Designing a nanobody against a Brevundimonas RelE/ParE family toxin

The target was a type II toxin-antitoxin system RelE/ParE family toxin from Brevundimonas.

Target sequence: MNIEFAQRALQDMRAQTDFIAGDKPGAALMVASRIESSIRNLSEFPNLGRAGSRAGTRELRVPKTPFIVVYRIAKSKVVILRIRHAAQNWR

Starting nanobody, numbered sequentially rather than by an antibody scheme: QVKLEESGGGSVQTGGSLRLTCAASGRTVDFWAQGWFRQAPGKEREFVSGIFFSNGSVGYADSVKGRFTISRDNAKNTVDLQMNSLKPEDTAIYYCAAIILDVRGSTRRFEIYWGQGTQVTVSS

Every structure and every effect on binding described here was predicted by computer, not measured.

1. The S57Y, F110H, I112R mutant was predicted to be far less able to bind than the starting design, which remained the baseline. In the binder's CDR3 loop, F110 had nestled among target F5, M13, A32, I35, E36 and I39, while I112 lay against target S33 and E36. The mutant could not be placed reliably, so its contacts offered no explanation.

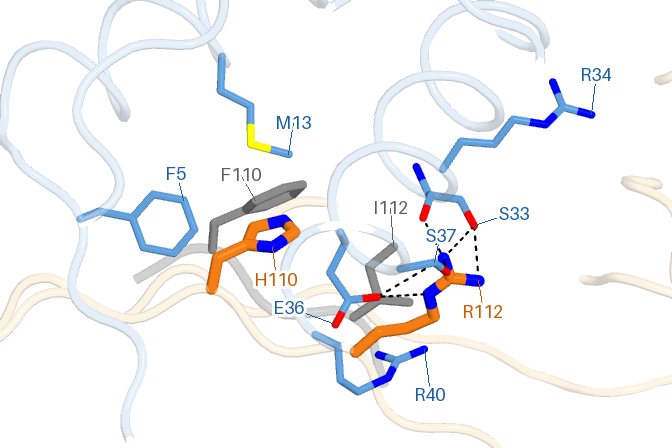
F110H and I112R near target F5, M13, S33 and E36, with old side chains gray, new ones orange and target residues blue. Throughout, dashed lines are the polar contacts of just the one model drawn; the text counts only contacts that most of the models share.

2. One would have expected the G59N, I99W, L101F, R108G mutant to bind more weakly than the baseline. Binder R108 had rested on target F5, Q7 and L10 and hydrogen-bonded to the F5 backbone, and glycine kept little of this. Binder F101 lost leucine's contact with target L10 and its backbone hydrogen bond to target R14. Either loss could have loosened CDR3.

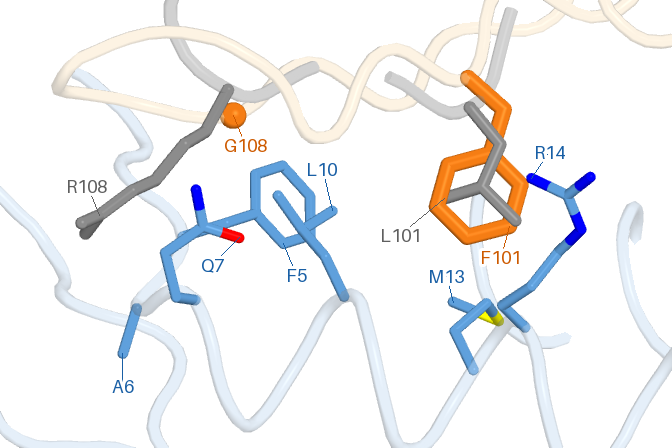
L101F and R108G beside target F5, Q7, L10, M13 and R14.

3. What W32I, F52L, G59A and D102I did to predicted binding was reduce it. In CDR1, W32 had covered target R14 and T17, whereas isoleucine found no lasting partner. In CDR2, F52 had spanned target A21, P25, A28 and L29, but leucine reached only A21. The smaller side chains apparently could not replace broad aromatic rings.

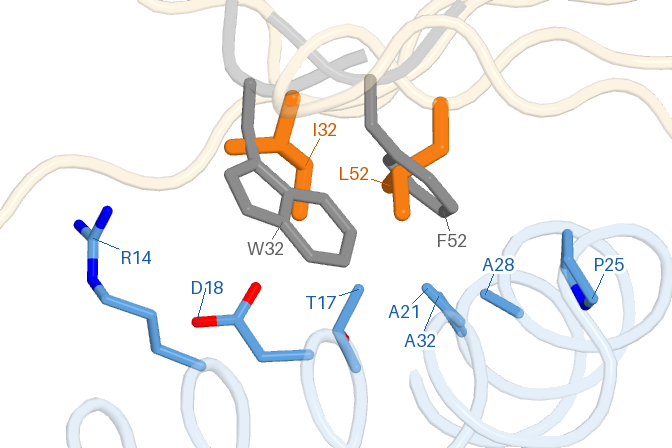
F52L and W32I with target R14, T17, A21, P25 and A28.

4. The computation placed the G50M, S54E, L101M, D102F mutant far below the baseline. Of the binder residues replaced, only L101 had made substantial contact, with target L10, M13 and R14. No dependable complex emerged, leaving it unclear whether the trouble lay there or in added bulk at the other positions.

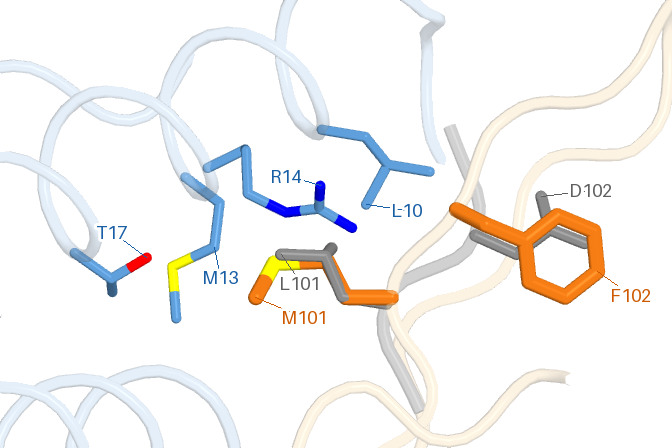
L101M and D102F near target L10, M13, R14 and T17.

5. The G50T, F110H, I112V mutant's modelled engagement with the target remained about steady, and the baseline was kept. Binder H110 preserved much of phenylalanine's packing and hydrogen-bonded to the backbone of target A32, suggesting that another flat ring could serve. Binder T50 settled against target P25 and L29, while V112 lost target S33, so gains may have offset losses.

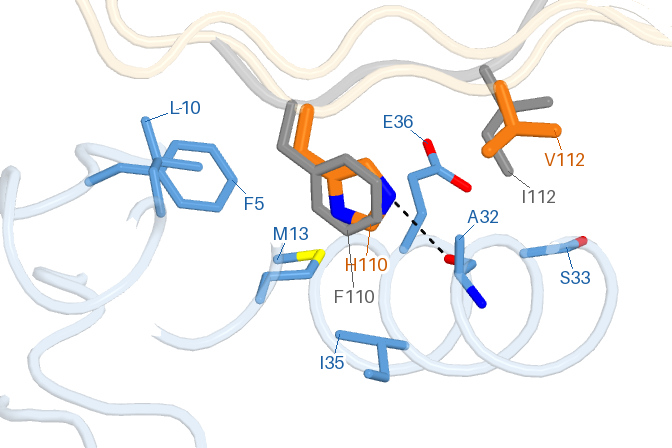
F110H and I112V among target F5, M13, A32, S33, I35 and E36.

6. For G50W, V103Q, F110V and E111R, predicted binding deteriorated sharply. The substitutions removed the binder's F110 ring, made the residue facing target L10 polar, and put tryptophan where glycine had skimmed target L29. Each was a plausible cost, but there was no trustworthy structure to distinguish them.

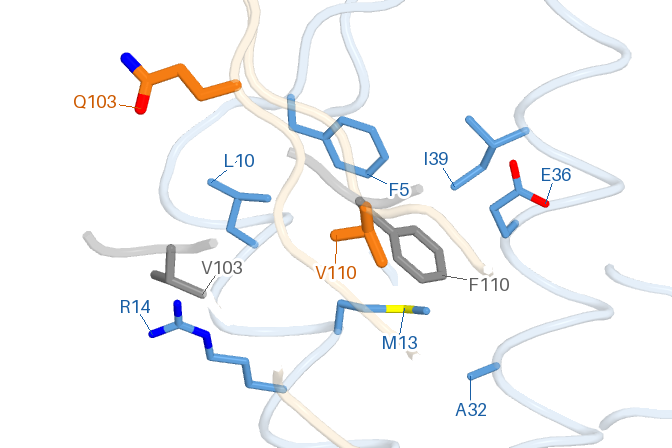
F110V and V103Q with target F5, L10, M13, A32 and I39.

7. The F31L, W32Y, E111K mutant was predicted to be better able to bind, and it became the baseline. Binder Y32 still lay against target R14 and T17 and added hydrogen bonds to target T17 and D18. A ring bearing a hydroxyl seemed well suited to this polar stretch of helix, although its effect was not isolated. Binder L31 made no persistent contact, and K111 sat near the similarly charged target R40.

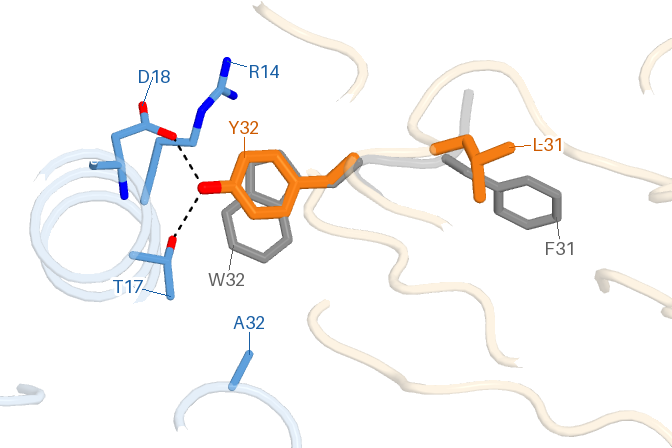
W32Y and F31L, shown with target R14, T17 and D18.

8. The N55S, V58I, V103L mutant was expected to bind about as tightly as the baseline and was not adopted. Binder L103 retained valine's contacts with target L10, Q11 and R14 and added a backbone hydrogen bond to target Q7, with no evident net benefit. In CDR2, S55 had no stable partner and I58 only brushed target P25.

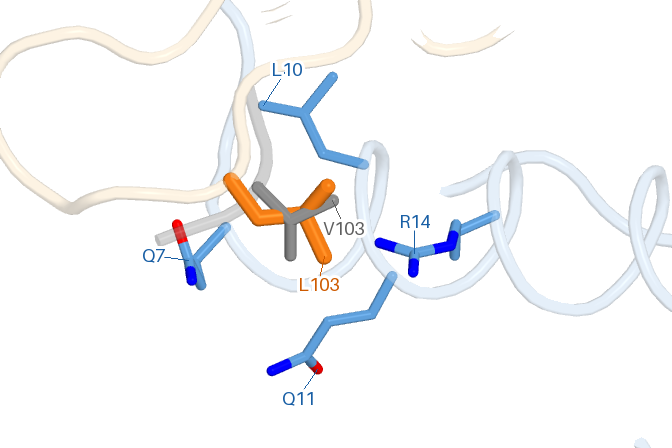
V103L beside target Q7, L10, Q11 and R14.

9. The computed effect of A33W, L101Q and F110R was to reduce binding greatly. Binder L101 had leaned on target M13 and R14, and F110 had occupied a largely hydrophobic patch. Burying polar glutamine or charged arginine there would probably be costly, though the mutant's position on the target was too uncertain to show this.

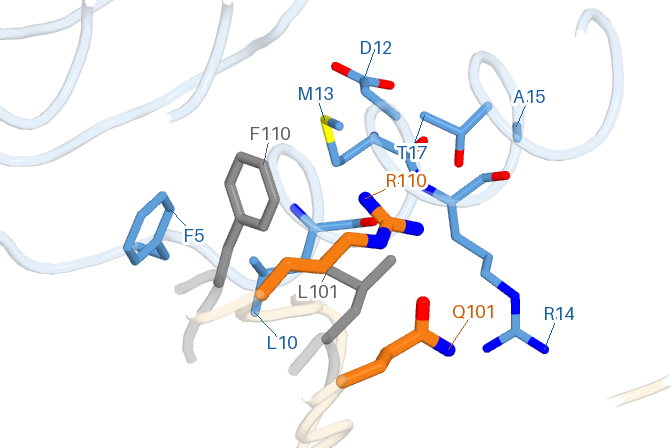
F110R and L101Q laid onto the baseline's pose, with target F5, L10, M13 and R14.

10. Prediction put the V58I, L101A, K111E mutant far below the baseline. Binder A101 lost leucine's contact with target M13 and scarcely reached target R14, while binder F110 lost target I35 and I39. Since V58I had appeared in a neutral mutant and K111E restored the starting residue, the missing leucine was the likeliest cause, perhaps because it also helped seat F110.

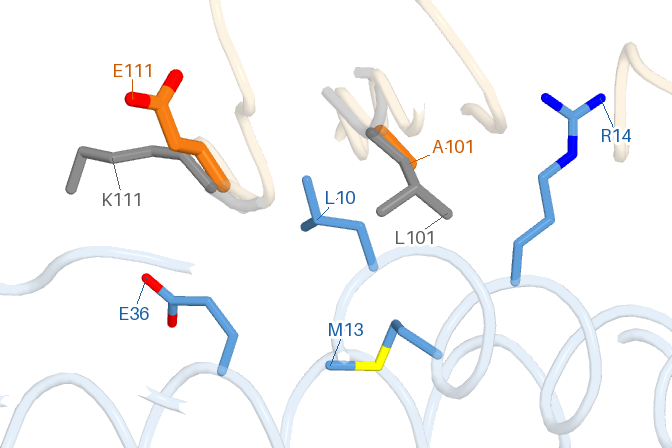
L101A and K111E near target L10, M13, R14 and E36.

11. With V29S, S57K, V103L and G105S, modelled engagement intensified, and all four entered the baseline. Where serine had only grazed the target, binder K57 met target G22 and hydrogen-bonded to its backbone. Binder L103 again bonded to target Q7, and binder R108 regained a hydrogen bond to the target F5 backbone that mutant 7 had lost. The new serines made little or no contact. Those L103 and R108 bonds had also formed in neutral mutant 8, making K57 a plausible but unproven contributor.

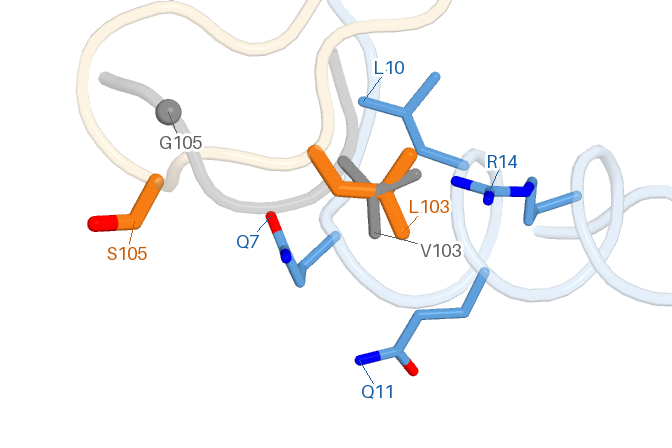
V103L and G105S with target Q7, L10, Q11 and R14.

12. For G50E, K57Y, R108M and I112R, computed binding deteriorated severely, and no reliable arrangement was found. Binder K57 and R108 had both hydrogen-bonded to the target backbone, and G50E introduced charge where glycine had bordered hydrophobic target L29. Binder Y57 and R112 had also appeared together in mutant 1, casting suspicion on both without separating them.

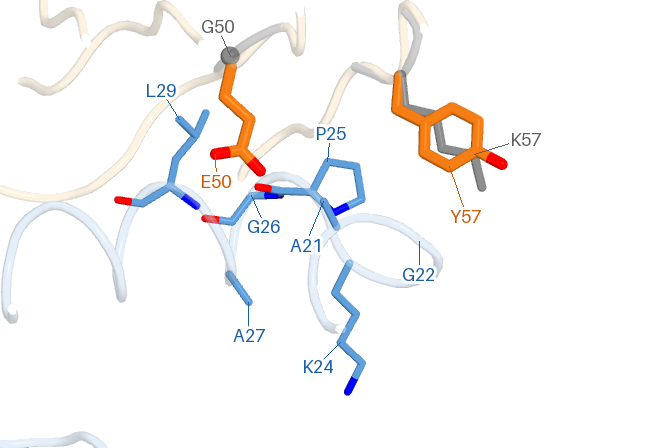
G50E and K57Y laid onto the baseline's pose, near target A21, G22, P25 and L29.

13. The S54P, D102S, F110S mutant was predicted to be far less able to bind. Binder S110 kept contact with target F5 and hydrogen-bonded to target E36, but gave up target M13, I35 and I39. The other two positions had been peripheral, which suggested that a hydrogen bond could not repay the loss of the ring's hydrophobic packing.

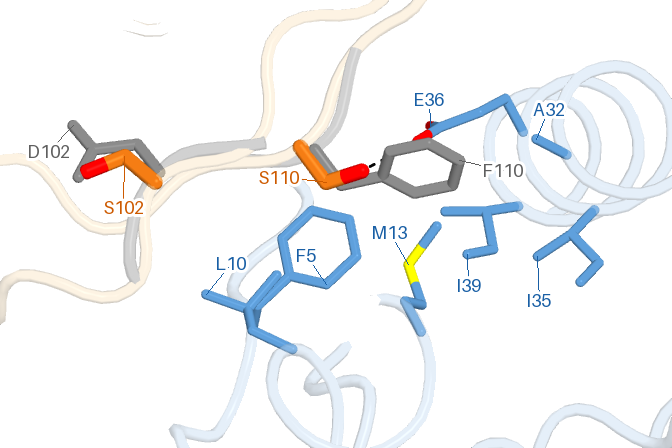
F110S and D102S with target F5, L10, M13, I35, E36 and I39.

14. One would have expected the F52Y, V58F, L101I mutant to bind more weakly than the baseline. Binder Y52 kept phenylalanine's contacts and added hydrogen bonds to the backbone of target P25 and L29, while F58 stayed marginal. Binder I101 lost target L10. Isoleucine's different branching may have fitted less well, or burying the tyrosine hydroxyl may have cost more than its bonds returned.

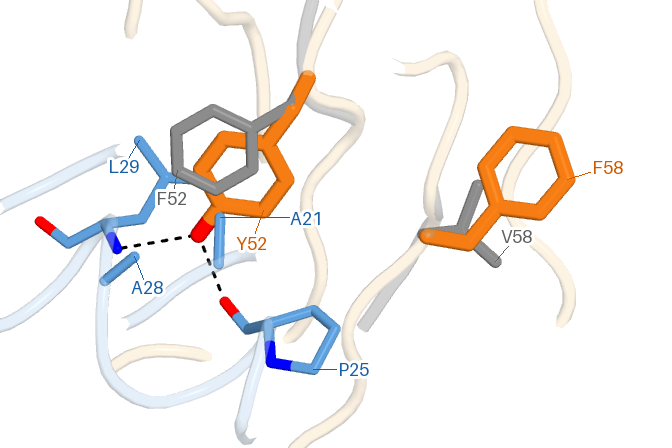
F52Y and V58F beside target A21, P25, A28 and L29.

15. What F52Y, L103P and S105E did to predicted binding was reduce it. Binder Y52 made the same added hydrogen bonds, P103 preserved leucine's contacts, and E105 pressed against target Q7, so the contacts did not explain the decline. F52Y had now featured in two setbacks, although proline could also have strained CDR3.

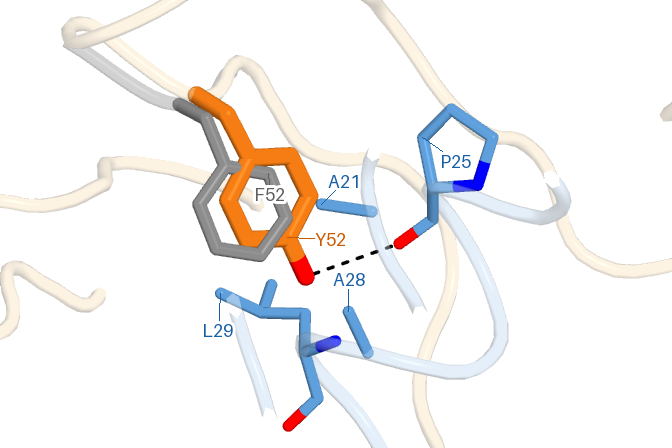
F52Y among target A21, P25, A28 and L29.

16. The computation placed Q34M, N55S and V58I above the baseline, and all three were carried forward. Binder M34 and S55 made no consistent target contact, and I58, like valine, merely skirted target P25. Binder Y32 and K57 even lost their hydrogen bonds to the target backbone, so the contacts left the gain unexplained. N55S and V58I had occurred in neutral mutant 8, hinting at an indirect effect of Q34M, though the background differed.

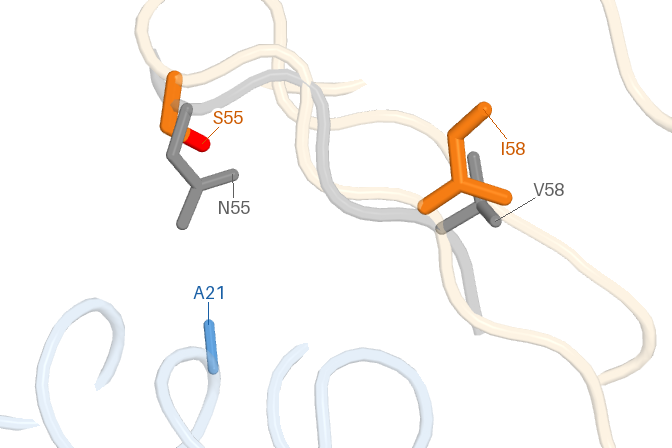
V58I and N55S, shown with target A21.

17. The D102L, L103M, R104P mutant's modelled engagement faded, leaving the baseline unchanged. Binder M103 kept leucine's interactions and also reached target R14, while L102 and P104 stayed at the fringe. The contacts gave no reason for the loss, though removing two charges and introducing proline might have altered the loop's preferred shape.

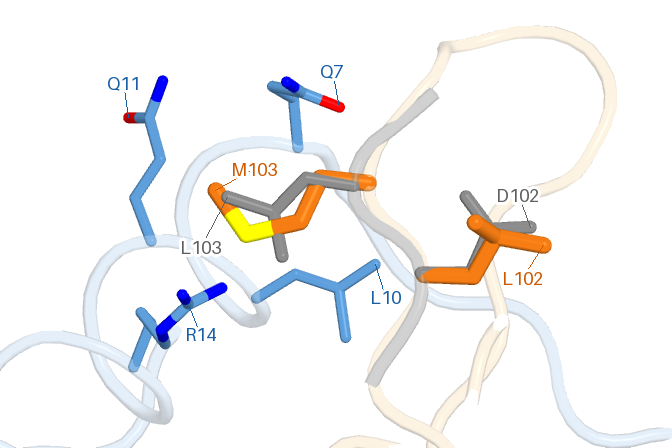
L103M and D102L near target Q7, L10, Q11 and R14.

The best design overall was mutant 16, which carried V29S, F31L, W32Y, Q34M, N55S, S57K, V58I, V103L, G105S and E111K. It was predicted to bind far better than the starting nanobody, and its interface was modelled with confidence.

Final sequence: QVKLEESGGGSVQTGGSLRLTCAASGRTSDLYAMGWFRQAPGKEREFVSGIFFSSGKIGYADSVKGRFTISRDNAKNTVDLQMNSLKPEDTAIYYCAAIILDLRSSTRRFKIYWGQGTQVTVSS

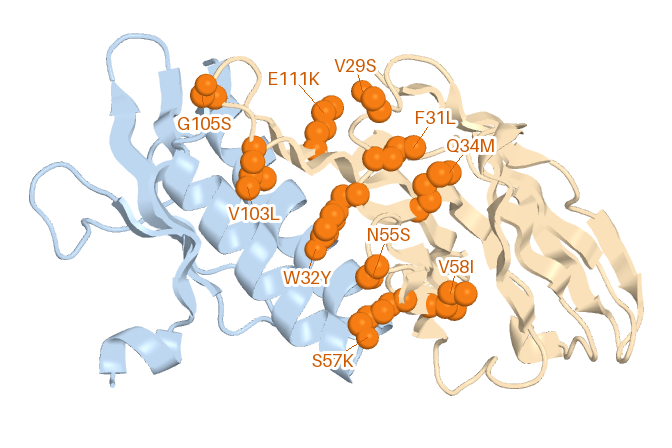
The whole final complex, with the target pale blue, the binder pale orange and side chains that differ from the start as orange spheres.

Against this target, the predictions favored hydrophobic CDR3 side chains laid along the helices. Binder position 110 seemed to need a ring against target F5, M13, I35 and I39: phenylalanine was retained, and histidine was tolerated in one combination. Leucine was preferred at binder position 101, against target M13 and R14, and every mutant that replaced it fared worse. Binder L103 and R108 covered target L10 and made hydrogen bonds to target Q7 and F5, respectively, while binder I112 lay on target S33 and E36.

Outside CDR3, the predictions favored two aromatic binder residues, Y32 on the polar target patch of R14, T17 and D18, and F52 on the nonpolar target patch of A21, P25, A28 and L29. Binder K57 also rested on target A21. The framework completed the interface, with F37 on target S33, F47 on target G26 and L29, and E44 in a salt bridge with target K64.

The predictions disfavored mutants with small or charged residues at binder position 110, bulky or charged residues at 50, replacements of F52 or R108, or Y57 together with R112. Mutants replacing binder D102 also all declined, despite its slight contact. Because every substitution came with others, these preferences were inferences, but they pointed toward preserving close packing first, since extra hydrogen bonds did not reliably improve predicted binding.